# Recognizing a helical surface on a Kitasatospora regulator

A patch of aromatic rings, methionines and small residues, bordered by polar loops, poses a problem of fit. Nonpolar groups gain from being shielded from water, but only if the covering surface matches their shape and leaves nearby polar groups with partners. Here the patch belongs to a helix-turn-helix transcriptional regulator from Kitasatospora, possibly a single domain of it, and the covering surface is an 87-residue minibinder.

Target sequence: MAGRKNELDPSDSPGSLFGGMLRMFRESRNLSQQQLAAEVPCDDSFISRVESGTRAPKDGFAERCDEILKTGGALAFLMPFVQKQLEATFREGFLEYVEEEAKAVELRTFEVAYIPGLLQTEAFARALLTEGGVRRAGALRAADVHETVELWLARRLDRQRILTSETPPFLFVVIDESVLLRPVGGKEVMRAQCDHLLAMTELPNVALQIAPLSLGDRLPMAAPLTLLTLPGGSVTVYSESVLCGLLVRDKVVIENAQHKYTLLQIEALSQDASVDLIRQVRQELYS

Starting binder: MSESIKQILEQLRSFLKIMAKMNGMPEENVDTQVEVLEEIVAKGETEEPLKLFLGMIKQMSEALGLEAEIEVDEDNNATVRIKPKEE

Modelled complex:
Amino acid sequence: MAGRKNELDPSDSPGSLFGGMLRMFRESRNLSQQQLAAEVPCDDSFISRVESGTRAPKDGFAERCDEILKTGGALAFLMPFVQKQLEATFREGFLEYVEEEAKAVELRTFEVAYIPGLLQTEAFARALLTEGGVRRAGALRAADVHETVELWLARRLDRQRILTSETPPFLFVVIDESVLLRPVGGKEVMRAQCDHLLAMTELPNVALQIAPLSLGDRLPMAAPLTLLTLPGGSVTVYSESVLCGLLVRDKVVIENAQHKYTLLQIEALSQDASVDLIRQVRQELYS
Amino acid sequence: MSESIKQILEQLRSFLKIMAKMNGMPEENVDTQVEVLEEIVAKGETEEPLKLFLGMIKQMSEALGLEAEIEVDEDNNATVRIKPKEE
Repeated sequence: MAGRKNELDPSDSPGSLFGGMLRMFRESRNLSQQQLAAEVPCDDSFISRVESGTRAPKDGFAERCDEILKTGGALAFLMPFVQKQLEATFREGFLEYVEEEAKAVELRTFEVAYIPGLLQTEAFARALLTEGGVRRAGALRAADVHETVELWLARRLDRQRILTSETPPFLFVVIDESVLLRPVGGKEVMRAQCDHLLAMTELPNVALQIAPLSLGDRLPMAAPLTLLTLPGGSVTVYSESVLCGLLVRDKVVIENAQHKYTLLQIEALSQDASVDLIRQVRQELYS
Repeated sequence: MSESIKQILEQLRSFLKIMAKMNGMPEENVDTQVEVLEEIVAKGETEEPLKLFLGMIKQMSEALGLEAEIEVDEDNNATVRIKPKEE
């Protein structure tokens, strides 16, 4: 099994350490992975992947296992280190993406959870980063959370300047309708965010569409995606997962992503209908 | 073999108490955690518990900006020395 992490090395990462400790505690109680999974509860495949270091534990999982295995809180004690590593890995992939974004001549992006970073107001971005940072910082110091938020906010706002530069990229955006319905920062923040989206659709280099909820199972993809076209015509794909953000340069993956994005644009509302929907949501939910 | 492991567990106890204080967690839980680990070792049913304990020390040292030098002799006795990272 090439590439499978069958042997755990706890010195490799906080995640590998967590997995090794979980396995040790479980085996000391004479529980199979299946038996532990039944008590949590979760799928036993989830236990197996956490123990091998290939899946991060979910919120609440460590605490529940501590109760079942009577560890004195040892697994929950490790979670701030696991979380900090996940955030650092995600940050590294995202920073690489930002460098490529600044070079791009065209961006095609799809967002399913939050307003695209290039189109966020300062208030929206601050609300999102503040909530995310506090939750992720769990057992780590609150002062470090504040410093991190200001750094990420400044970088996010700095990125937006590419849209009004002397040679801006073309930005094609599809936003899932559910993004408009999720109130980040409250009604006032969302109202201003909707106004900003409407203003951004007036730029000659921005095309915005909404993927309506009515698409249902016709939605071609369920995860966020950005296609970057660089000078010279090469294309890369940025993809996010729970574990990391990743730039993908594999030609077959890129071709498949481009196909799915084309299908997404065909099924999404026209720009005029999308603008109308944004105005309607603003009026009905955020006035 | 058990003397080397006992020494490592005491170093781990010290590090866990430091990390608990830094994270605002109850330090008394650390003694319970170490007692559970000691019971696991005493049963002798878990393979290579030393590897996990050394891994914990290494990861926690790195979180504090420290470097853990680990030496294992020919008799599988481990010595752990903690020092500041070089400037």

Nothing here is measured: every structure and every effect on binding is a prediction.

In the starting model, the binder's first helix and the loop after it meet target Phe77. Its second helix runs past target Met24 and Phe25, with hydrogen bonds from binder Gln33 and Lys43 to the backbone of target Gly72 and Ser28, respectively. Its third helix crosses target Leu17 and Met21 and reaches Phe81. Each round mutates the parent, meaning the best design so far, and is judged against it.

## Round 1: M19Q

Here M19Q sharply lowers predicted binding. In the parent, Met19 of the binder's first helix rests against target Phe77 and Phe81. Glutamine has similar reach but ends in an amide that needs hydrogen-bond partners, so it may be a poor substitute in nonpolar surroundings, whether these come from the target or the binder itself. The variant has no reliable bound arrangement to inspect, and Met19 stays.

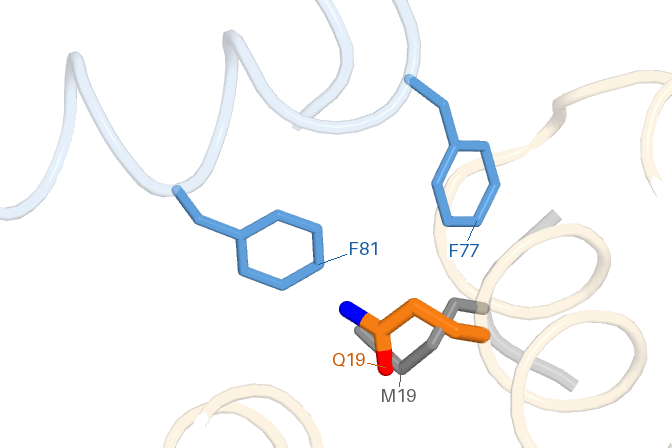
M19Q near target Phe77 and Phe81, with the variant overlaid on the parent's pose, the old side chain gray, the new one orange and target residues blue. Throughout, dashed lines are the polar contacts of just the one model drawn; the description keeps to bonds found in a majority of the models.

## Round 2: E48R

E48R is evaluated for its effect on binding, and the prediction is favorable. Glu48, in the binder's third helix, has no lasting contact with the target. Arg48 forms a salt bridge with target Glu27 and lies against target Met24, which binder Pro49 now touches too. Arginine seems suited to this spot because its hydrocarbon stem can cover a nonpolar residue while its positive tip pairs with an acid. This variant becomes the parent.

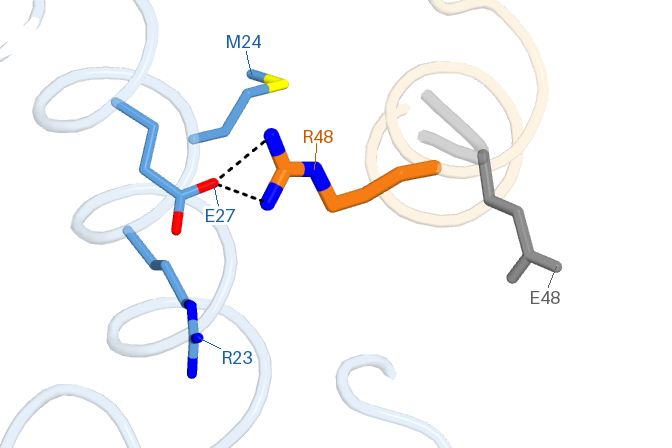
E48R beside target Arg23, Met24 and Glu27.

## Round 3: L16V/M56Y

The predicted verdict on binding for L16V/M56Y: much worsened. In the parent, Leu16 of the first helix contacts target Phe77, and Met56 of the third sits among target Leu17, Met21 and Leu78. Valine shortens the first side chain, while tyrosine replaces the flexible second with a rigid ring. A gap or a clash is plausible, but the variant's placement is too uncertain to tell, and neither mutation is tested alone. Both are dropped.

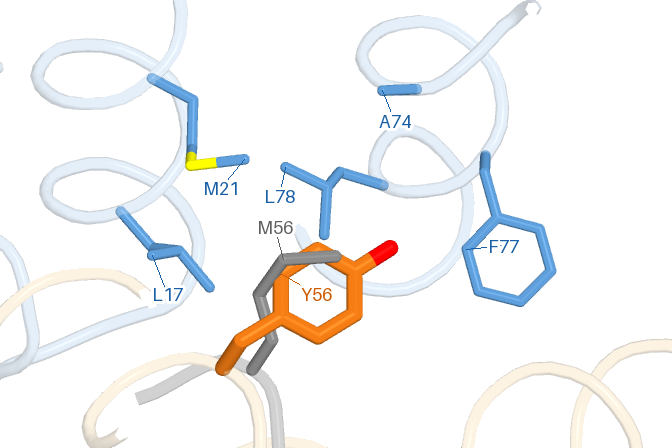
M56Y among target Leu17, Met21, Ala74, Phe77 and Leu78.

## Round 4: L52Y/M60T

In silico, the affinity of L52Y/M60T improves greatly over the parent's. Both positions lie in the third helix. Tyr52 keeps leucine's contacts with target Gly20, Met21 and Met24 and adds Leu17. Glycine has no side chain, so it may leave room for a broad ring to lie against the target helix. Thr60, though smaller than methionine, still touches target Phe77 and Phe81.

The surroundings adjust as well. Binder Ala20 gains target Phe77 and binder Met25 gains Phe81, while binder Met19 leaves Phe77 and binder Met56 leaves Leu17. The credit cannot be divided between the mutations, and both join Arg48 in the new parent.

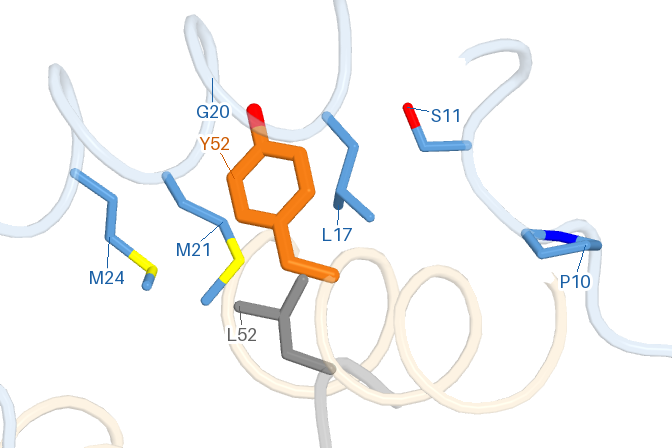
L52Y with target Leu17, Gly20, Met21 and Met24.

## Round 5: V36L/Q59F

Here V36L/Q59F lowers computed binding substantially. Leu36, in the second helix, touches target Phe25 and Thr71 just as valine does. Phe59, in the third, retains glutamine's contacts with target Pro14 and Phe81 and adds Ser13 and Leu17. Meanwhile, binder Lys43 loses its hydrogen bond to target Ser28. The larger side chains may disturb how the helices sit, though this pair alone cannot show which is responsible. The parent stands.

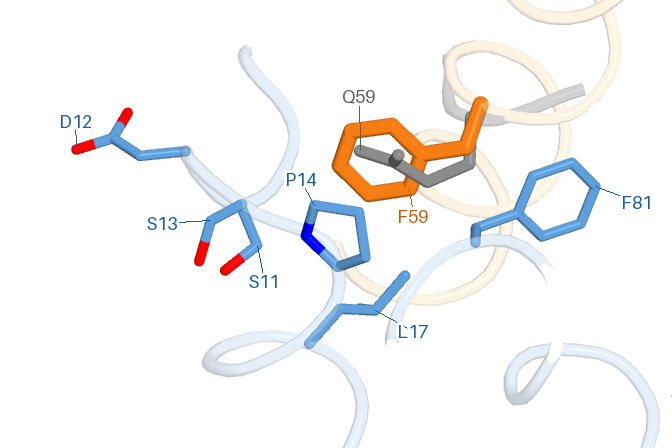
Q59F near target Ser13, Pro14, Leu17 and Phe81.

## Round 6: N23Q

When N23Q is assessed for binding, the computed call is strongly unfavorable. Asn23, in the first helix, only grazes target Phe81. Glutamine carries the same amide on a longer stem and meets target Ala139, outside the main patch. That contact does not explain so large a loss, although the shorter residue may better suit the binder's local shape. Asn23 is retained.

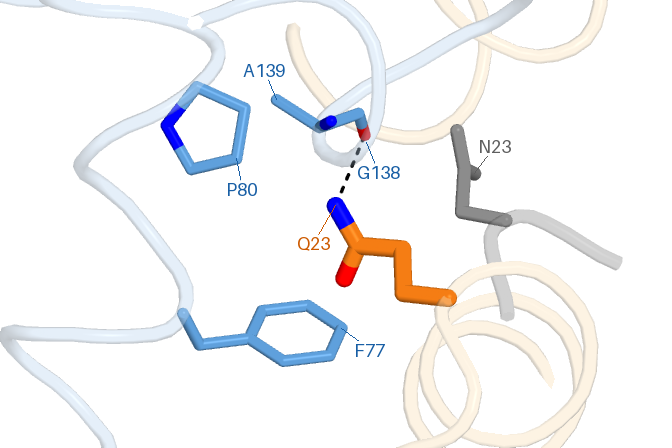
N23Q near target Phe77, Pro80, Gly138 and Ala139, with the parent overlaid on the variant's pose.

## Round 7: D31E

For D31E in the binder, the modelled binding verdict is markedly worse. Neither aspartate nor glutamate at this second-helix position holds a contact with the target. Yet the binder shifts, separating its Ala20 from target Phe77 and its Met25 from target Phe81. The charge is unchanged, so the added length presumably acts through the binder's own geometry. The mutation is discarded.

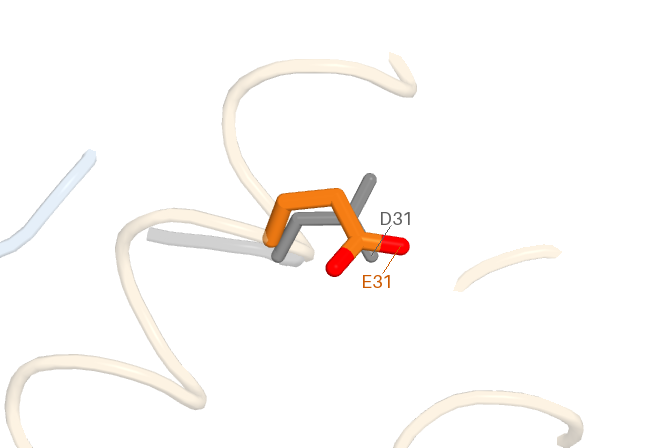
D31E, with the parent overlaid on the variant's pose and no target residue near enough to draw.

## Round 8: V36L

In silico, V36L alone shows a steep decline in affinity relative to the parent. Leucine again meets target Phe25 and Thr71, and binder Lys43 again loses its bond to target Ser28. Binder Gln59 also leaves target Phe81, while binder Tyr52 and Lys58 pick up target Pro10 and Ser11, respectively. The space appears sized for valine, with extra bulk unsettling contacts farther away. This mutation could by itself account for the loss in round 5, and Val36 remains.

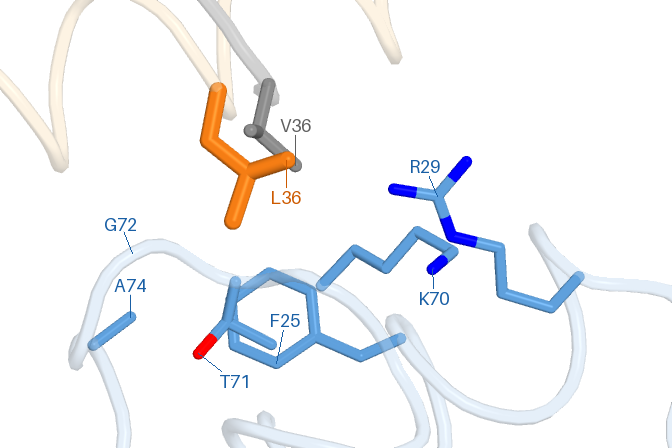
V36L beside target Phe25, Thr71 and Gly72.

## Round 9: N23Q/Q59F

Here N23Q/Q59F reduces expected binding by a wide margin. Gln23 now touches target Phe77. Phe59 spreads over target Ser11, Ser13, Pro14 and Leu17 but gives up Phe81, as does binder Met25. Weaker coverage of Phe81 may contribute. However, both of Q59F's partner mutations fare badly alone, so its own effect is unresolved beyond rescuing neither. The parent is unchanged.

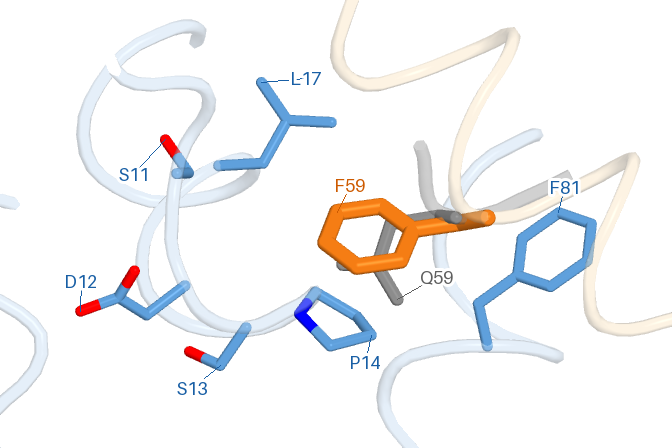
Q59F near target Ser11, Ser13, Pro14, Leu17 and Phe81.

## Round 10: Y52M

Y52M is examined for its effect on binding, and the prediction is decidedly unfavorable. Methionine keeps target Gly20, Met21 and Met24 but trades Leu17 for Pro10. Like the original leucine, it lacks both the ring and the Leu17 contact, suggesting that a broad aromatic face matters here. This supports a role for Tyr52 in round 4 without settling that of Thr60. Tyrosine stays.

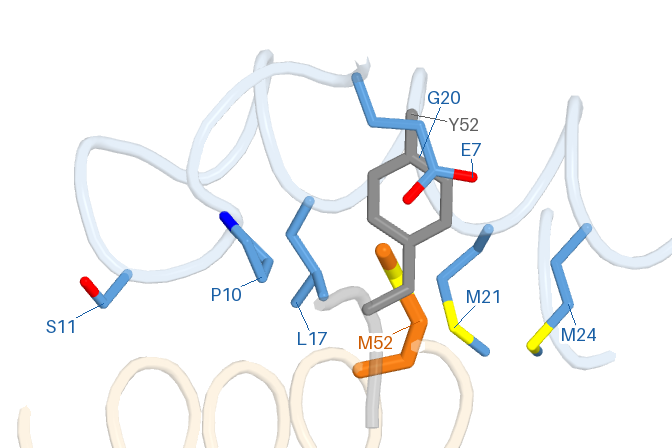
Y52M with target Pro10, Leu17, Gly20, Met21 and Met24.

## Round 11: K43S/N76L

The computed binding verdict for K43S/N76L: worsened. Serine at position 43 in the second helix loses lysine's hydrogen bond to the backbone of target Ser28, probably because it is too short. Position 76, in the binder's second strand, has no persistent target contact as either asparagine or leucine. The missing bond is a reasonable explanation, but N76L may contribute, and neither mutation is kept.

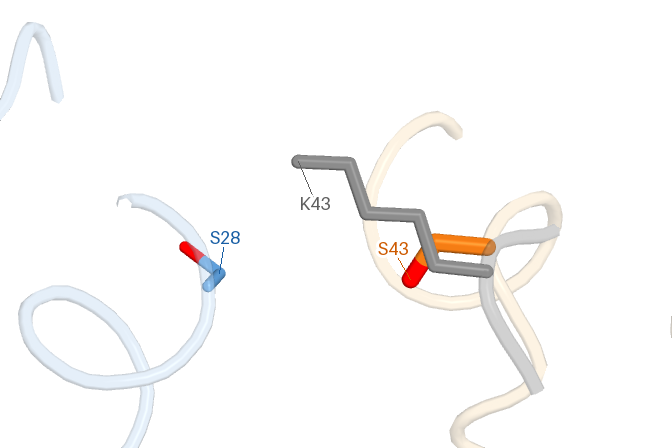
K43S beside target Ser28.

## Round 12: V72Q

In silico, the V72Q variant's affinity falls far below the parent's. Position 72 lies in the binder's first strand, and neither residue engages the target steadily, so the contacts offer no explanation. Valine generally favors strands and packs well in protein cores, and glutamine might weaken the fold behind the interface. Val72 is kept.

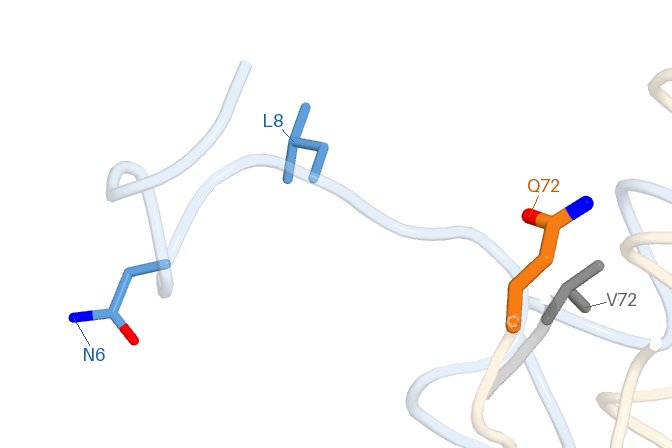
V72Q with target Asn6 and Leu8.

## Round 13: N23Q/V36L

Here N23Q/V36L severely lowers modelled binding. The pair lengthens the binder side chains beside target Phe81 and target Phe25, and no dependable bound structure emerges. Each mutation is costly alone, and nothing suggests that one compensates for the other. The parent carries on.

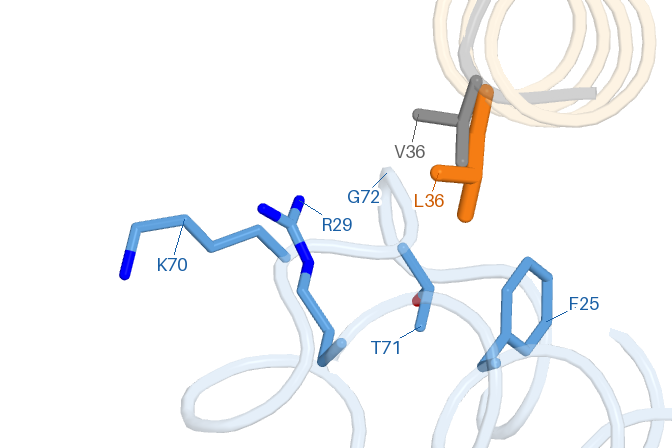
V36L near target Phe25, Thr71 and Gly72, with the variant overlaid on the parent's pose.

## Round 14: M19Q/V36L

Evaluated for binding, M19Q/V36L receives a strongly unfavorable prediction. Position 19 has no stable target contact in either parent or variant, and Leu36 keeps target Phe25 and Thr71. Elsewhere, binder Leu16 leaves target Phe77, and binder Gln33 loses both its packing and its hydrogen bond at target Gly72. Binder Met25 gains target Pro80. The pattern suggests a disturbed fit of the first two helices, though V36L is damaging even without M19Q. Neither is adopted.

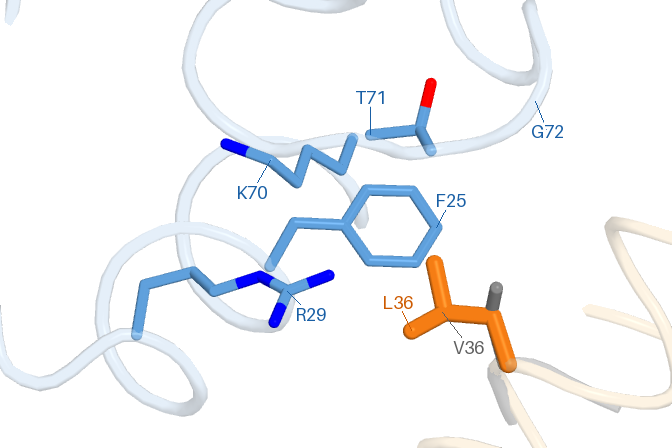
V36L with target Phe25, Thr71 and Gly72.

## Round 15: M19Q/P49A

The predicted binding verdict for M19Q/P49A: greatly worsened. Alanine removes the third-helix proline ring that rests on target Met24, and the variant cannot be placed with confidence. Every variant containing Gln19 fares badly, even when the parent's Met19 no longer touches the target, which hints at a role in the binder's internal packing. The separate effect of P49A is unknown, and both mutations are set aside.

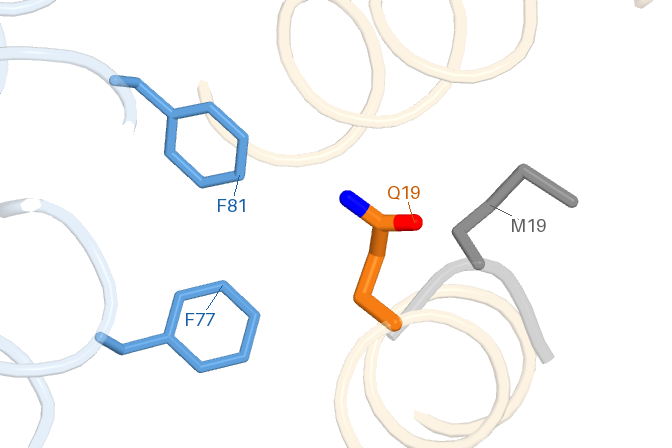
M19Q near target Phe77 and Phe81, with the variant overlaid on the parent's pose.

## The resulting design

The best design is the round 4 variant, E48R/L52Y/M60T. It is predicted to bind far better than the starting binder, and its interface is modelled with confidence.

Final binder: MSESIKQILEQLRSFLKIMAKMNGMPEENVDTQVEVLEEIVAKGETERPLKYFLGMIKQTSEALGLEAEIEVDEDNNATVRIKPKEE

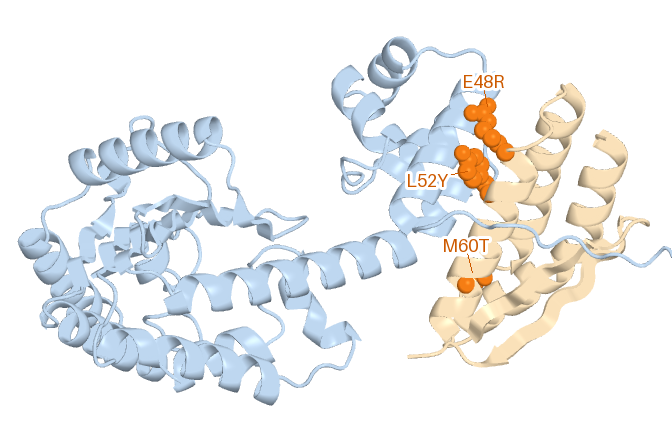
The final complex, with the target pale blue, the binder pale orange and the side chains changed by E48R/L52Y/M60T as orange spheres.

## What this target asks of a binder

The predictions favor a closely fitted, largely nonpolar surface. Binder position 52 is best served by tyrosine, spanning target Leu17, Gly20, Met21 and Met24. Target Phe77 and Phe81 are covered by small or flexible side chains, supplied by binder Leu16, Ala20, Met25, Met56, Thr60 and Ala63. Target Phe25 is met by binder Leu37, Ile40 and a compact valine at position 36.

Around this center, the models favor a long, positive arginine at binder position 48, pairing with target Glu27 while covering Met24. They also retain polar side chains that reach the target's backbone: binder Gln33 to Gly72, Lys43 to Ser28 and Lys58 to Asp12.

The predictions argue against leucine at binder position 36, methionine at 52, glutamine at 19 or 72, and even slight lengthening at 23 or 31. Added contacts do not guarantee a better predicted fit, and residues that never steadily touch the target can still matter.